Target, a glutaredoxin domain-containing protein from an unclassified Alteromonas: MLHIYGYKGCHYCELAQEFLTAKGLPYKYYDIKSPQQKDKLDFIKDQGFTSVPQVYLDDKHIGGYNDLYSAVMLGSISK

Starting minibinder, 87 residues: MSDIEEFIRKASSSELRRLKKDLIRIFNRNTPGAEFYIDDEDSKDRDKDPDSADYKRKFEIHRQITKMFTYILDKIKERLRELERKQ

The predicted pose of the binder on its target:
């Protein structure tokens, strides 16, 4: 399961979602600036990240938008 | 039929694998660290206002580049599958 950590207004977070949708790859999206998602914001900051998107495949950190794109197009995700 | 699509149709498996890797490398270099900062104090440089006309134009350009690269890379992958069946 792919997990995208982002927030509303982040255009590269939107690009990541559009890309995965176009590829038919399921994902969950977390708006880390939502009050209900404070635990997600804390998680990302505790990992040392200062930017979004941040993408995980289950427990594995894939990276940001470019890392996700490369992993999918090289065949590393959802074969 | 575009020149790149004709090349893909005629190319060898090794040429296509090389082209695929090179295109992904070019994509990553021309869309470096596409990221949005979590805290405002970390936003020091050019991506300051997501509502500005300049930022919206840059975003739309990246969207179109992504579509172009994905289209070509998908064509390469389909052709590689065809060639593998013939070998």

The binder's second and third helices lay against a helical face of the target that includes His11, Tyr12, Leu15, Tyr65, Tyr69 and Met73. The loop between them ran alongside the target's Tyr7 and Thr50 to Val52. All structures and binding effects here were computed, not measured.

The first mutant put lysine in place of Ala34, and the predicted takeaway was that binding held steady. Both residues only grazed the target's Tyr12 from the binder's loop. The starting design remained the baseline, which changed only when a mutant beat it.

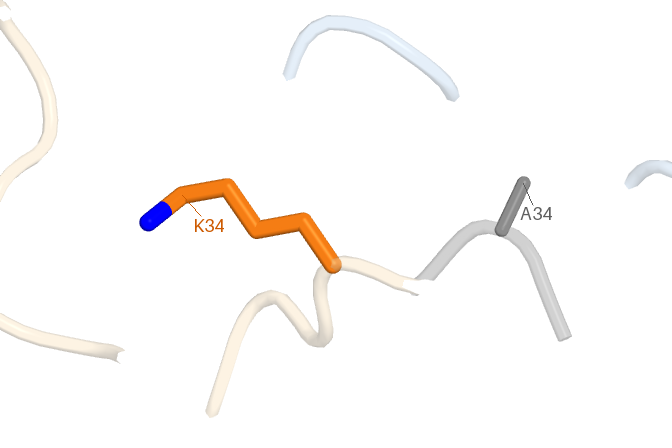
Lysine in place of Ala34, old binder overlaid on the new pose, with old side chain gray, new orange and target residues blue (none close enough to draw here). In every panel, a dashed line is a polar contact in that particular model; the description keeps to bonds found in a majority of the models.

Glutamine in place of Tyr55, in the third helix, was likely neutral for binding. The tyrosine had rested on the target's His11, while glutamine found no lasting partner, so that contact seemed dispensable.

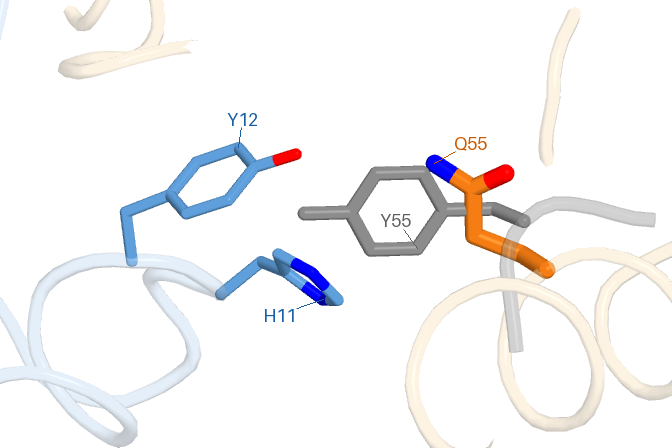
Glutamine in place of Tyr55, with target His11 and Tyr12.

With glutamine in place of Ala34, the modelled complex formed as readily as before. Glutamine hydrogen-bonded to the target's Ser51 and Pro53 backbone, but binder Phe36 lost its backbone bond to target Val52, perhaps cancelling the gain.

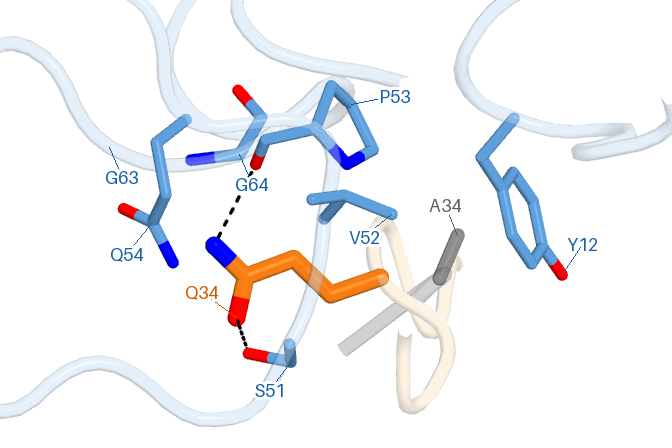
Glutamine in place of Ala34, with target Ser51, Val52, Pro53 and Gly64.

Threonine in place of Asn28, tyrosine in place of Ile38 and tyrosine in place of Phe59 were together predicted to be binding-neutral. Position 28 traded the target's Ser70 for Asn66, and position 59 kept its partners. Tyr38 gave up isoleucine's packing and backbone bond around target Thr50, and the contacts don't explain why that cost so little.

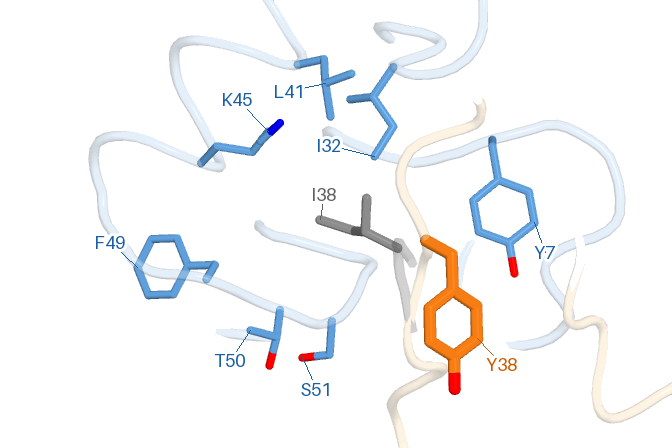
Tyrosine in place of Ile38, with target Ile32, Thr50 and Ser51.

The complex bearing asparagine in place of Tyr55 and tyrosine in place of Arg63 was likely no different from the baseline. Contact with target His11 and a salt bridge to target Glu18 disappeared, possibly offset by binder His62 reaching the target's Tyr65 and Asn66.

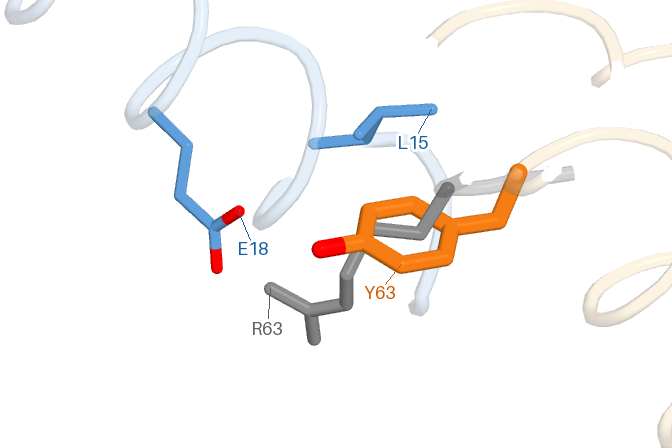
Tyrosine in place of Arg63, with target Leu15 and Glu18.

For histidine in place of Phe27, in the second helix, the takeaway was a large predicted improvement. Histidine kept phenylalanine's packing against the target's Tyr65 and Tyr69 and added a hydrogen bond to Tyr65. A polar ring probably suits these tyrosines, which offer both flat faces and hydroxyls. This became the baseline.

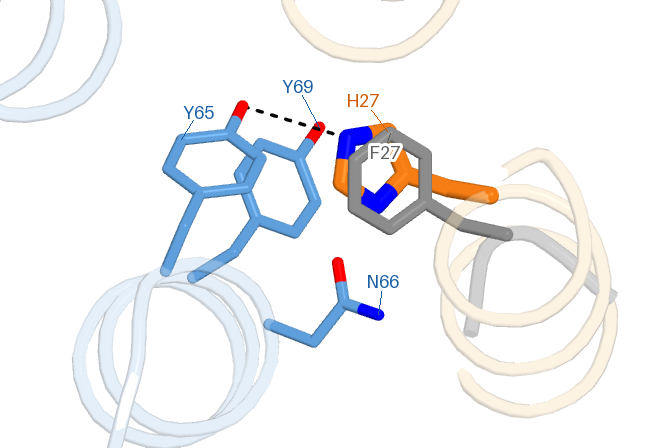
Histidine in place of Phe27, with target Tyr65, Asn66 and Tyr69.

Arginine in place of Glu35 with isoleucine in place of Phe36 was likely detrimental. Arginine settled against the target's Ser51, but isoleucine lost the ring's contacts with target His11 and Tyr12. Reduced coverage there is a plausible cause, though neither substitution was tried alone.

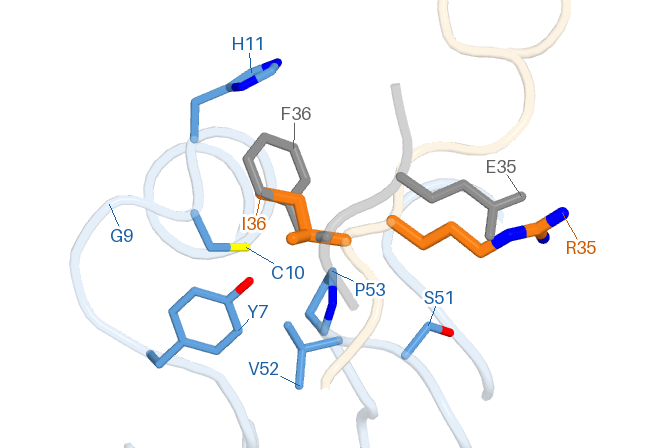
Isoleucine in place of Phe36 and arginine in place of Glu35, with target Tyr7, Cys10, His11 and Ser51.

With threonine in place of Tyr37, leucine in place of Phe59 and methionine in place of Lys77, the complex was predicted to form about as readily. Position 37 held target Tyr7 through its backbone, so threonine could do the same. Leucine exchanged target Tyr12 for Glu14, and methionine let go of target Met73.

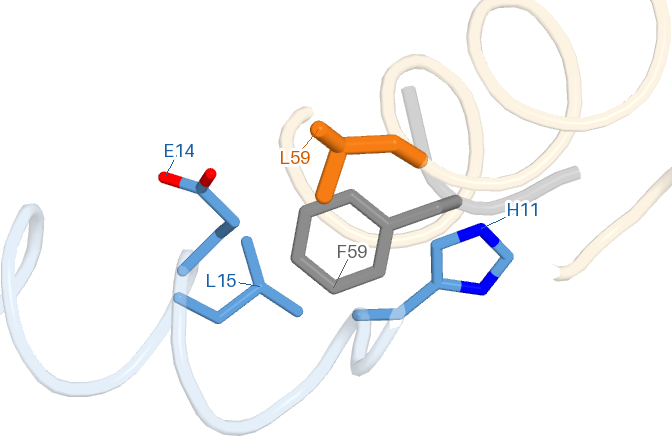
Leucine in place of Phe59, old binder overlaid on the new pose, with target His11, Glu14 and Leu15.

Arginine in place of Lys20, with glycine in place of both Thr31 and Ala34, helped predicted binding. Arginine packed against the target's Leu74, which lysine had only brushed. The glycines contributed little contact but may have let the loop settle, as binder Glu35 bonded to target Ser51. The credit couldn't be divided, and all three entered the baseline.

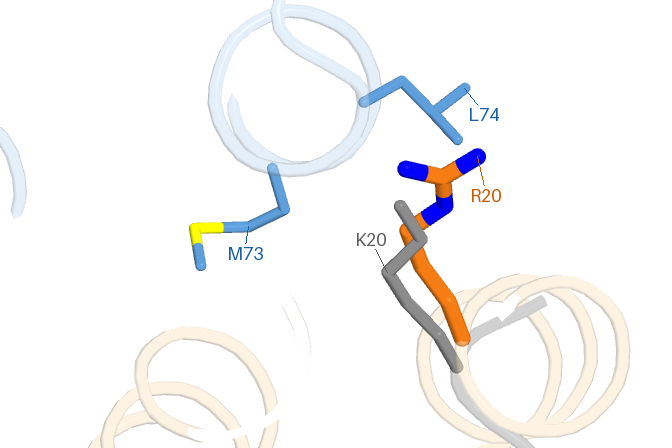
Arginine in place of Lys20, with target Met73 and Leu74.

The complex bearing tryptophan in place of Thr70 was likely far looser. This third-helix threonine had hydrogen-bonded to the target's Tyr69 and touched Met73. Tryptophan lost those interactions while spreading across target Leu15, Glu18, Phe19, Tyr65 and Tyr69. It touched more, but was probably too bulky for the helix to seat well.

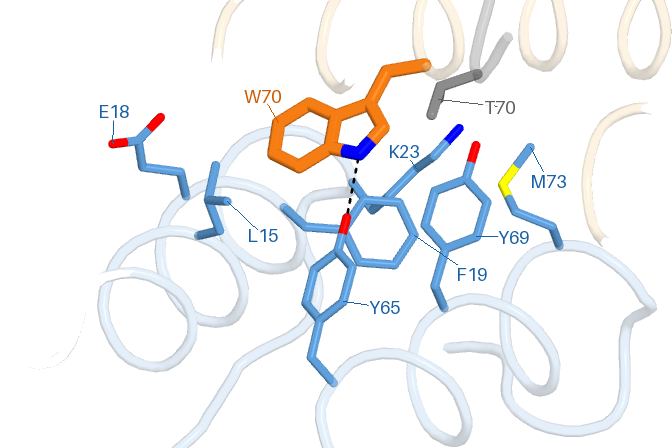
Tryptophan in place of Thr70, with target Leu15, Phe19, Tyr65 and Tyr69.

For methionine in place of Phe59, the takeaway was that predicted binding deteriorated. Methionine kept the target's His11 and Leu15 but lost Tyr12, and binder His27 lost its bond to target Tyr65. Leucine had also lost Tyr12 without evident cost, so the indirect change may have mattered more.

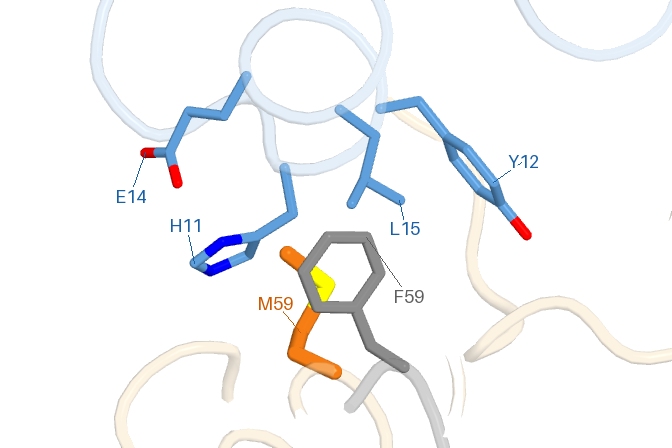
Methionine in place of Phe59, with target His11, Tyr12 and Leu15.

Phenylalanine in place of Gly31 with aspartate in place of Tyr55 was likely very detrimental. Phenylalanine gained the target's Tyr12 and Asn66, aspartate hardly reached His11, and binder His27 again lost its hydrogen bond. Since position 55 had tolerated neutral polar residues, loop crowding or the new charge could have been responsible.

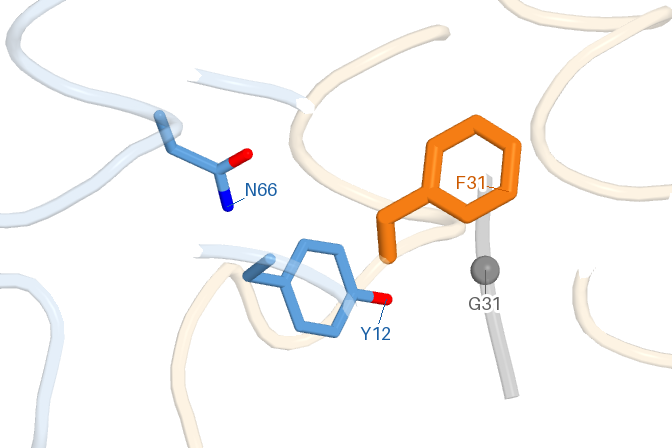
Phenylalanine in place of Gly31, with target Tyr12 and Asn66.

With tryptophan in place of Phe36, the modelled complex formed less readily. Phenylalanine had nestled against the target's Tyr7, Cys10, His11 and Val52, with a backbone bond to Val52. Tryptophan lost the bond and merely skimmed the surface, suggesting that a double ring didn't fit.

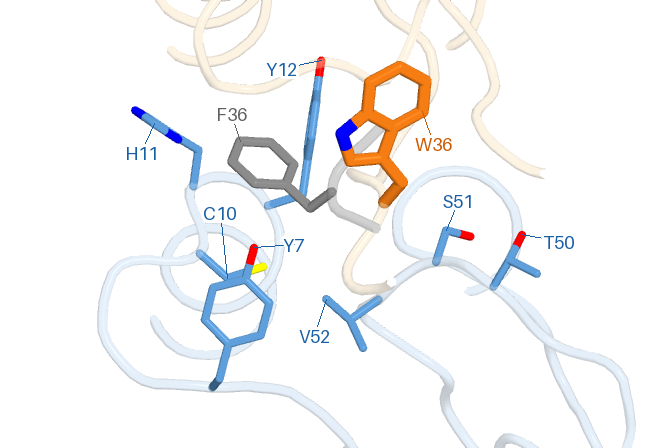
Tryptophan in place of Phe36, with target Tyr7, Cys10, His11 and Val52.

Arginine in place of His62 greatly hindered predicted binding. From the third helix, histidine had packed against the target's Tyr12 and Tyr65 and hydrogen-bonded to Tyr12. Arginine offered only a bond to target Asn66, apparently a poor exchange for a compact ring.

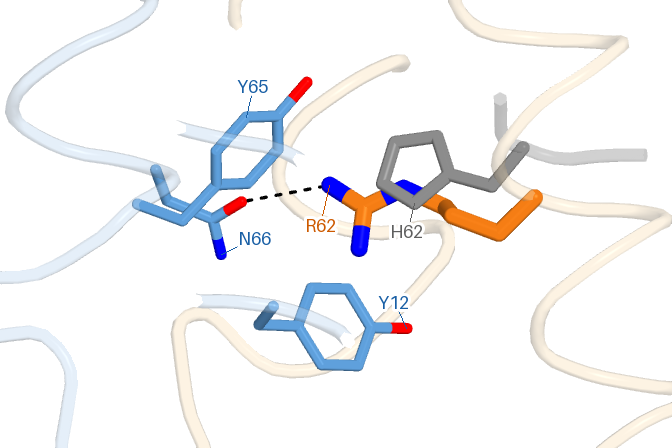
Arginine in place of His62, with target Tyr12, Tyr65 and Asn66.

The complex bearing leucine in place of Tyr55 and valine in place of Phe59 was likely looser. Both still touched the target's His11, and valine kept Leu15 but lost Tyr12. The smaller pair may have filled this patch less well.

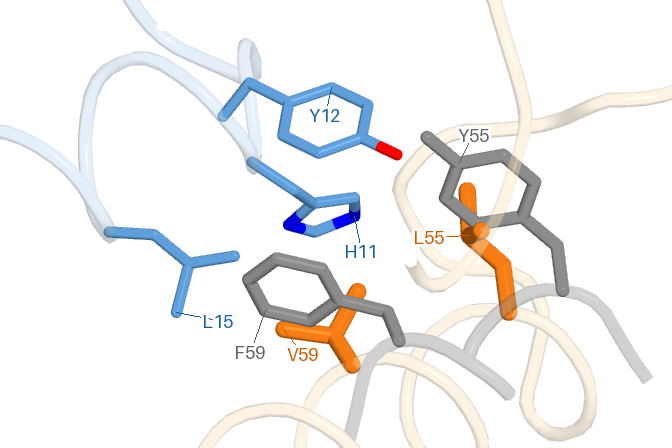
Valine in place of Phe59 and leucine in place of Tyr55, with target His11, Tyr12 and Leu15.

For histidine in place of Thr66, the takeaway was a large predicted loss. Like threonine, it bonded to the target's Tyr65 and touched Tyr69, and it also reached Leu15 and Phe19. However, binder Phe59 and His62 lost interactions with target Tyr12, so the extra bulk probably displaced its helix neighbors.

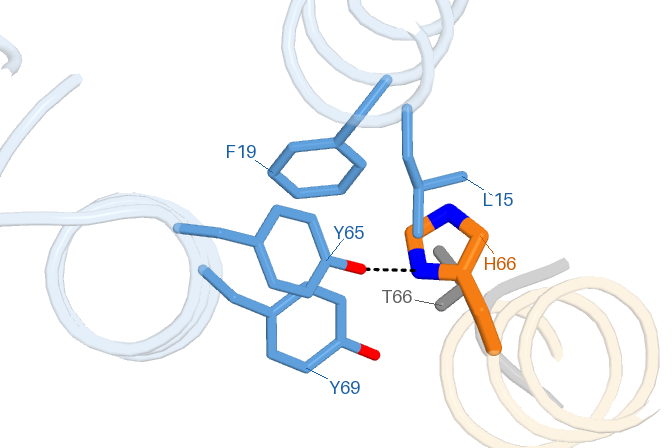
Histidine in place of Thr66, with target Leu15, Phe19, Tyr65 and Tyr69.

Tyrosine in place of Phe36 with lysine in place of Tyr37 was likely beneficial. Tyr36 preserved the backbone bond to target Val52 and extended its packing to the target's Gly9 and Tyr12, while Lys37 kept the backbone bond to target Tyr7. The contacts point toward Tyr36, though it wasn't tested alone. The pair joined the baseline despite losing binder Glu35's bond to target Ser51.

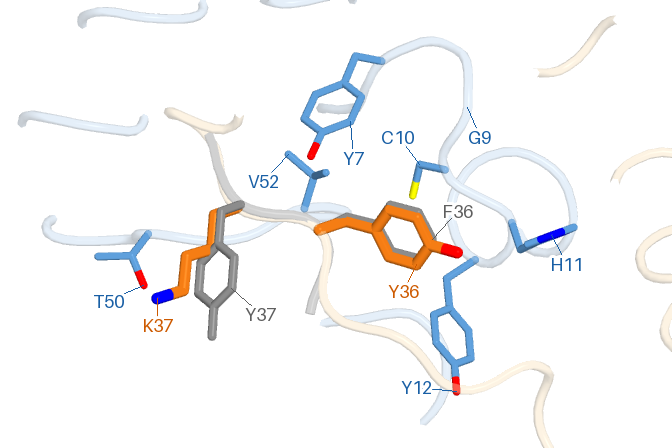
Tyrosine in place of Phe36 and lysine in place of Tyr37, with target Tyr7, Gly9, Tyr12 and Val52.

With glutamine in place of Asn28, methionine in place of Pro32 and glutamine in place of Lys48, the modelled complex formed far less readily. Gln28 kept most of asparagine's contacts, and Lys48 had been peripheral. Methionine lost proline's packing on the target's His11 and Leu15, so losing that rigid loop residue is my main suspect.

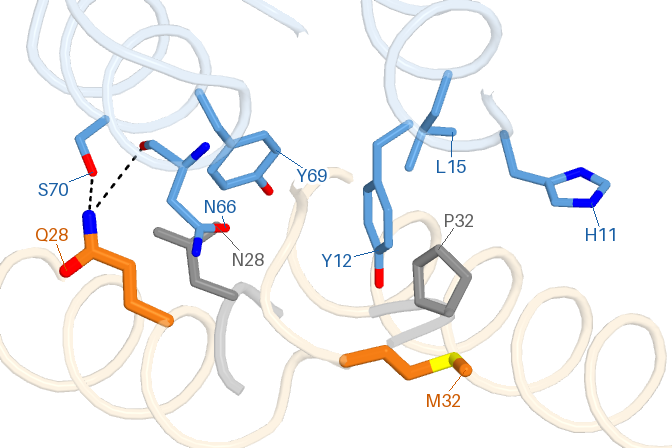
Glutamine in place of Asn28 and methionine in place of Pro32, with target His11, Leu15, Asn66 and Ser70.

The best design carried Arg20, His27, Gly31, Gly34, Tyr36 and Lys37, and was predicted to bind far better than the start: MSDIEEFIRKASSSELRRLRKDLIRIHNRNGPGGEYKIDDEDSKDRDKDPDSADYKRKFEIHRQITKMFTYILDKIKERLRELERKQ

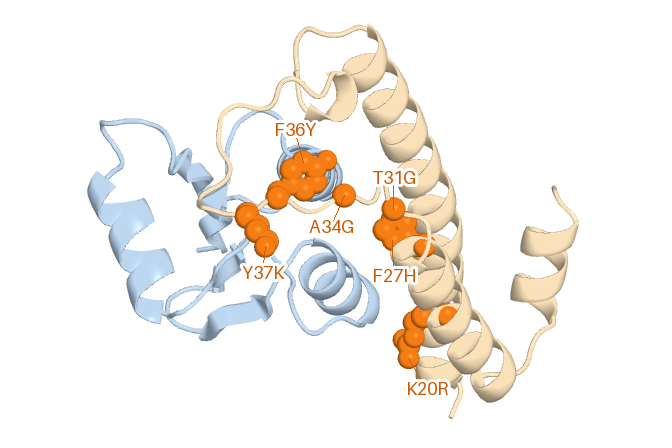
The final complex, target pale blue and binder pale orange, with side chains that differ from the start as orange spheres.

On this target, the predictions favor fit over added contact. They favor histidine at binder position 27 against the target's Tyr65 and Tyr69, histidine over arginine at 62, and small threonines at 66 and 70. In the binder's loop they favor a single aromatic ring at 36 beside the target's Cys10, backbone bonds to target Tyr7 and Val52, and probably proline at 32 and glycine at 31. Phenylalanine is the safest choice at binder position 59, over target Leu15, while 34, 37 and 55 appear more tolerant. The substitutions they most clearly warn against are tryptophan at 36 or 70, histidine at 66 and arginine at 62.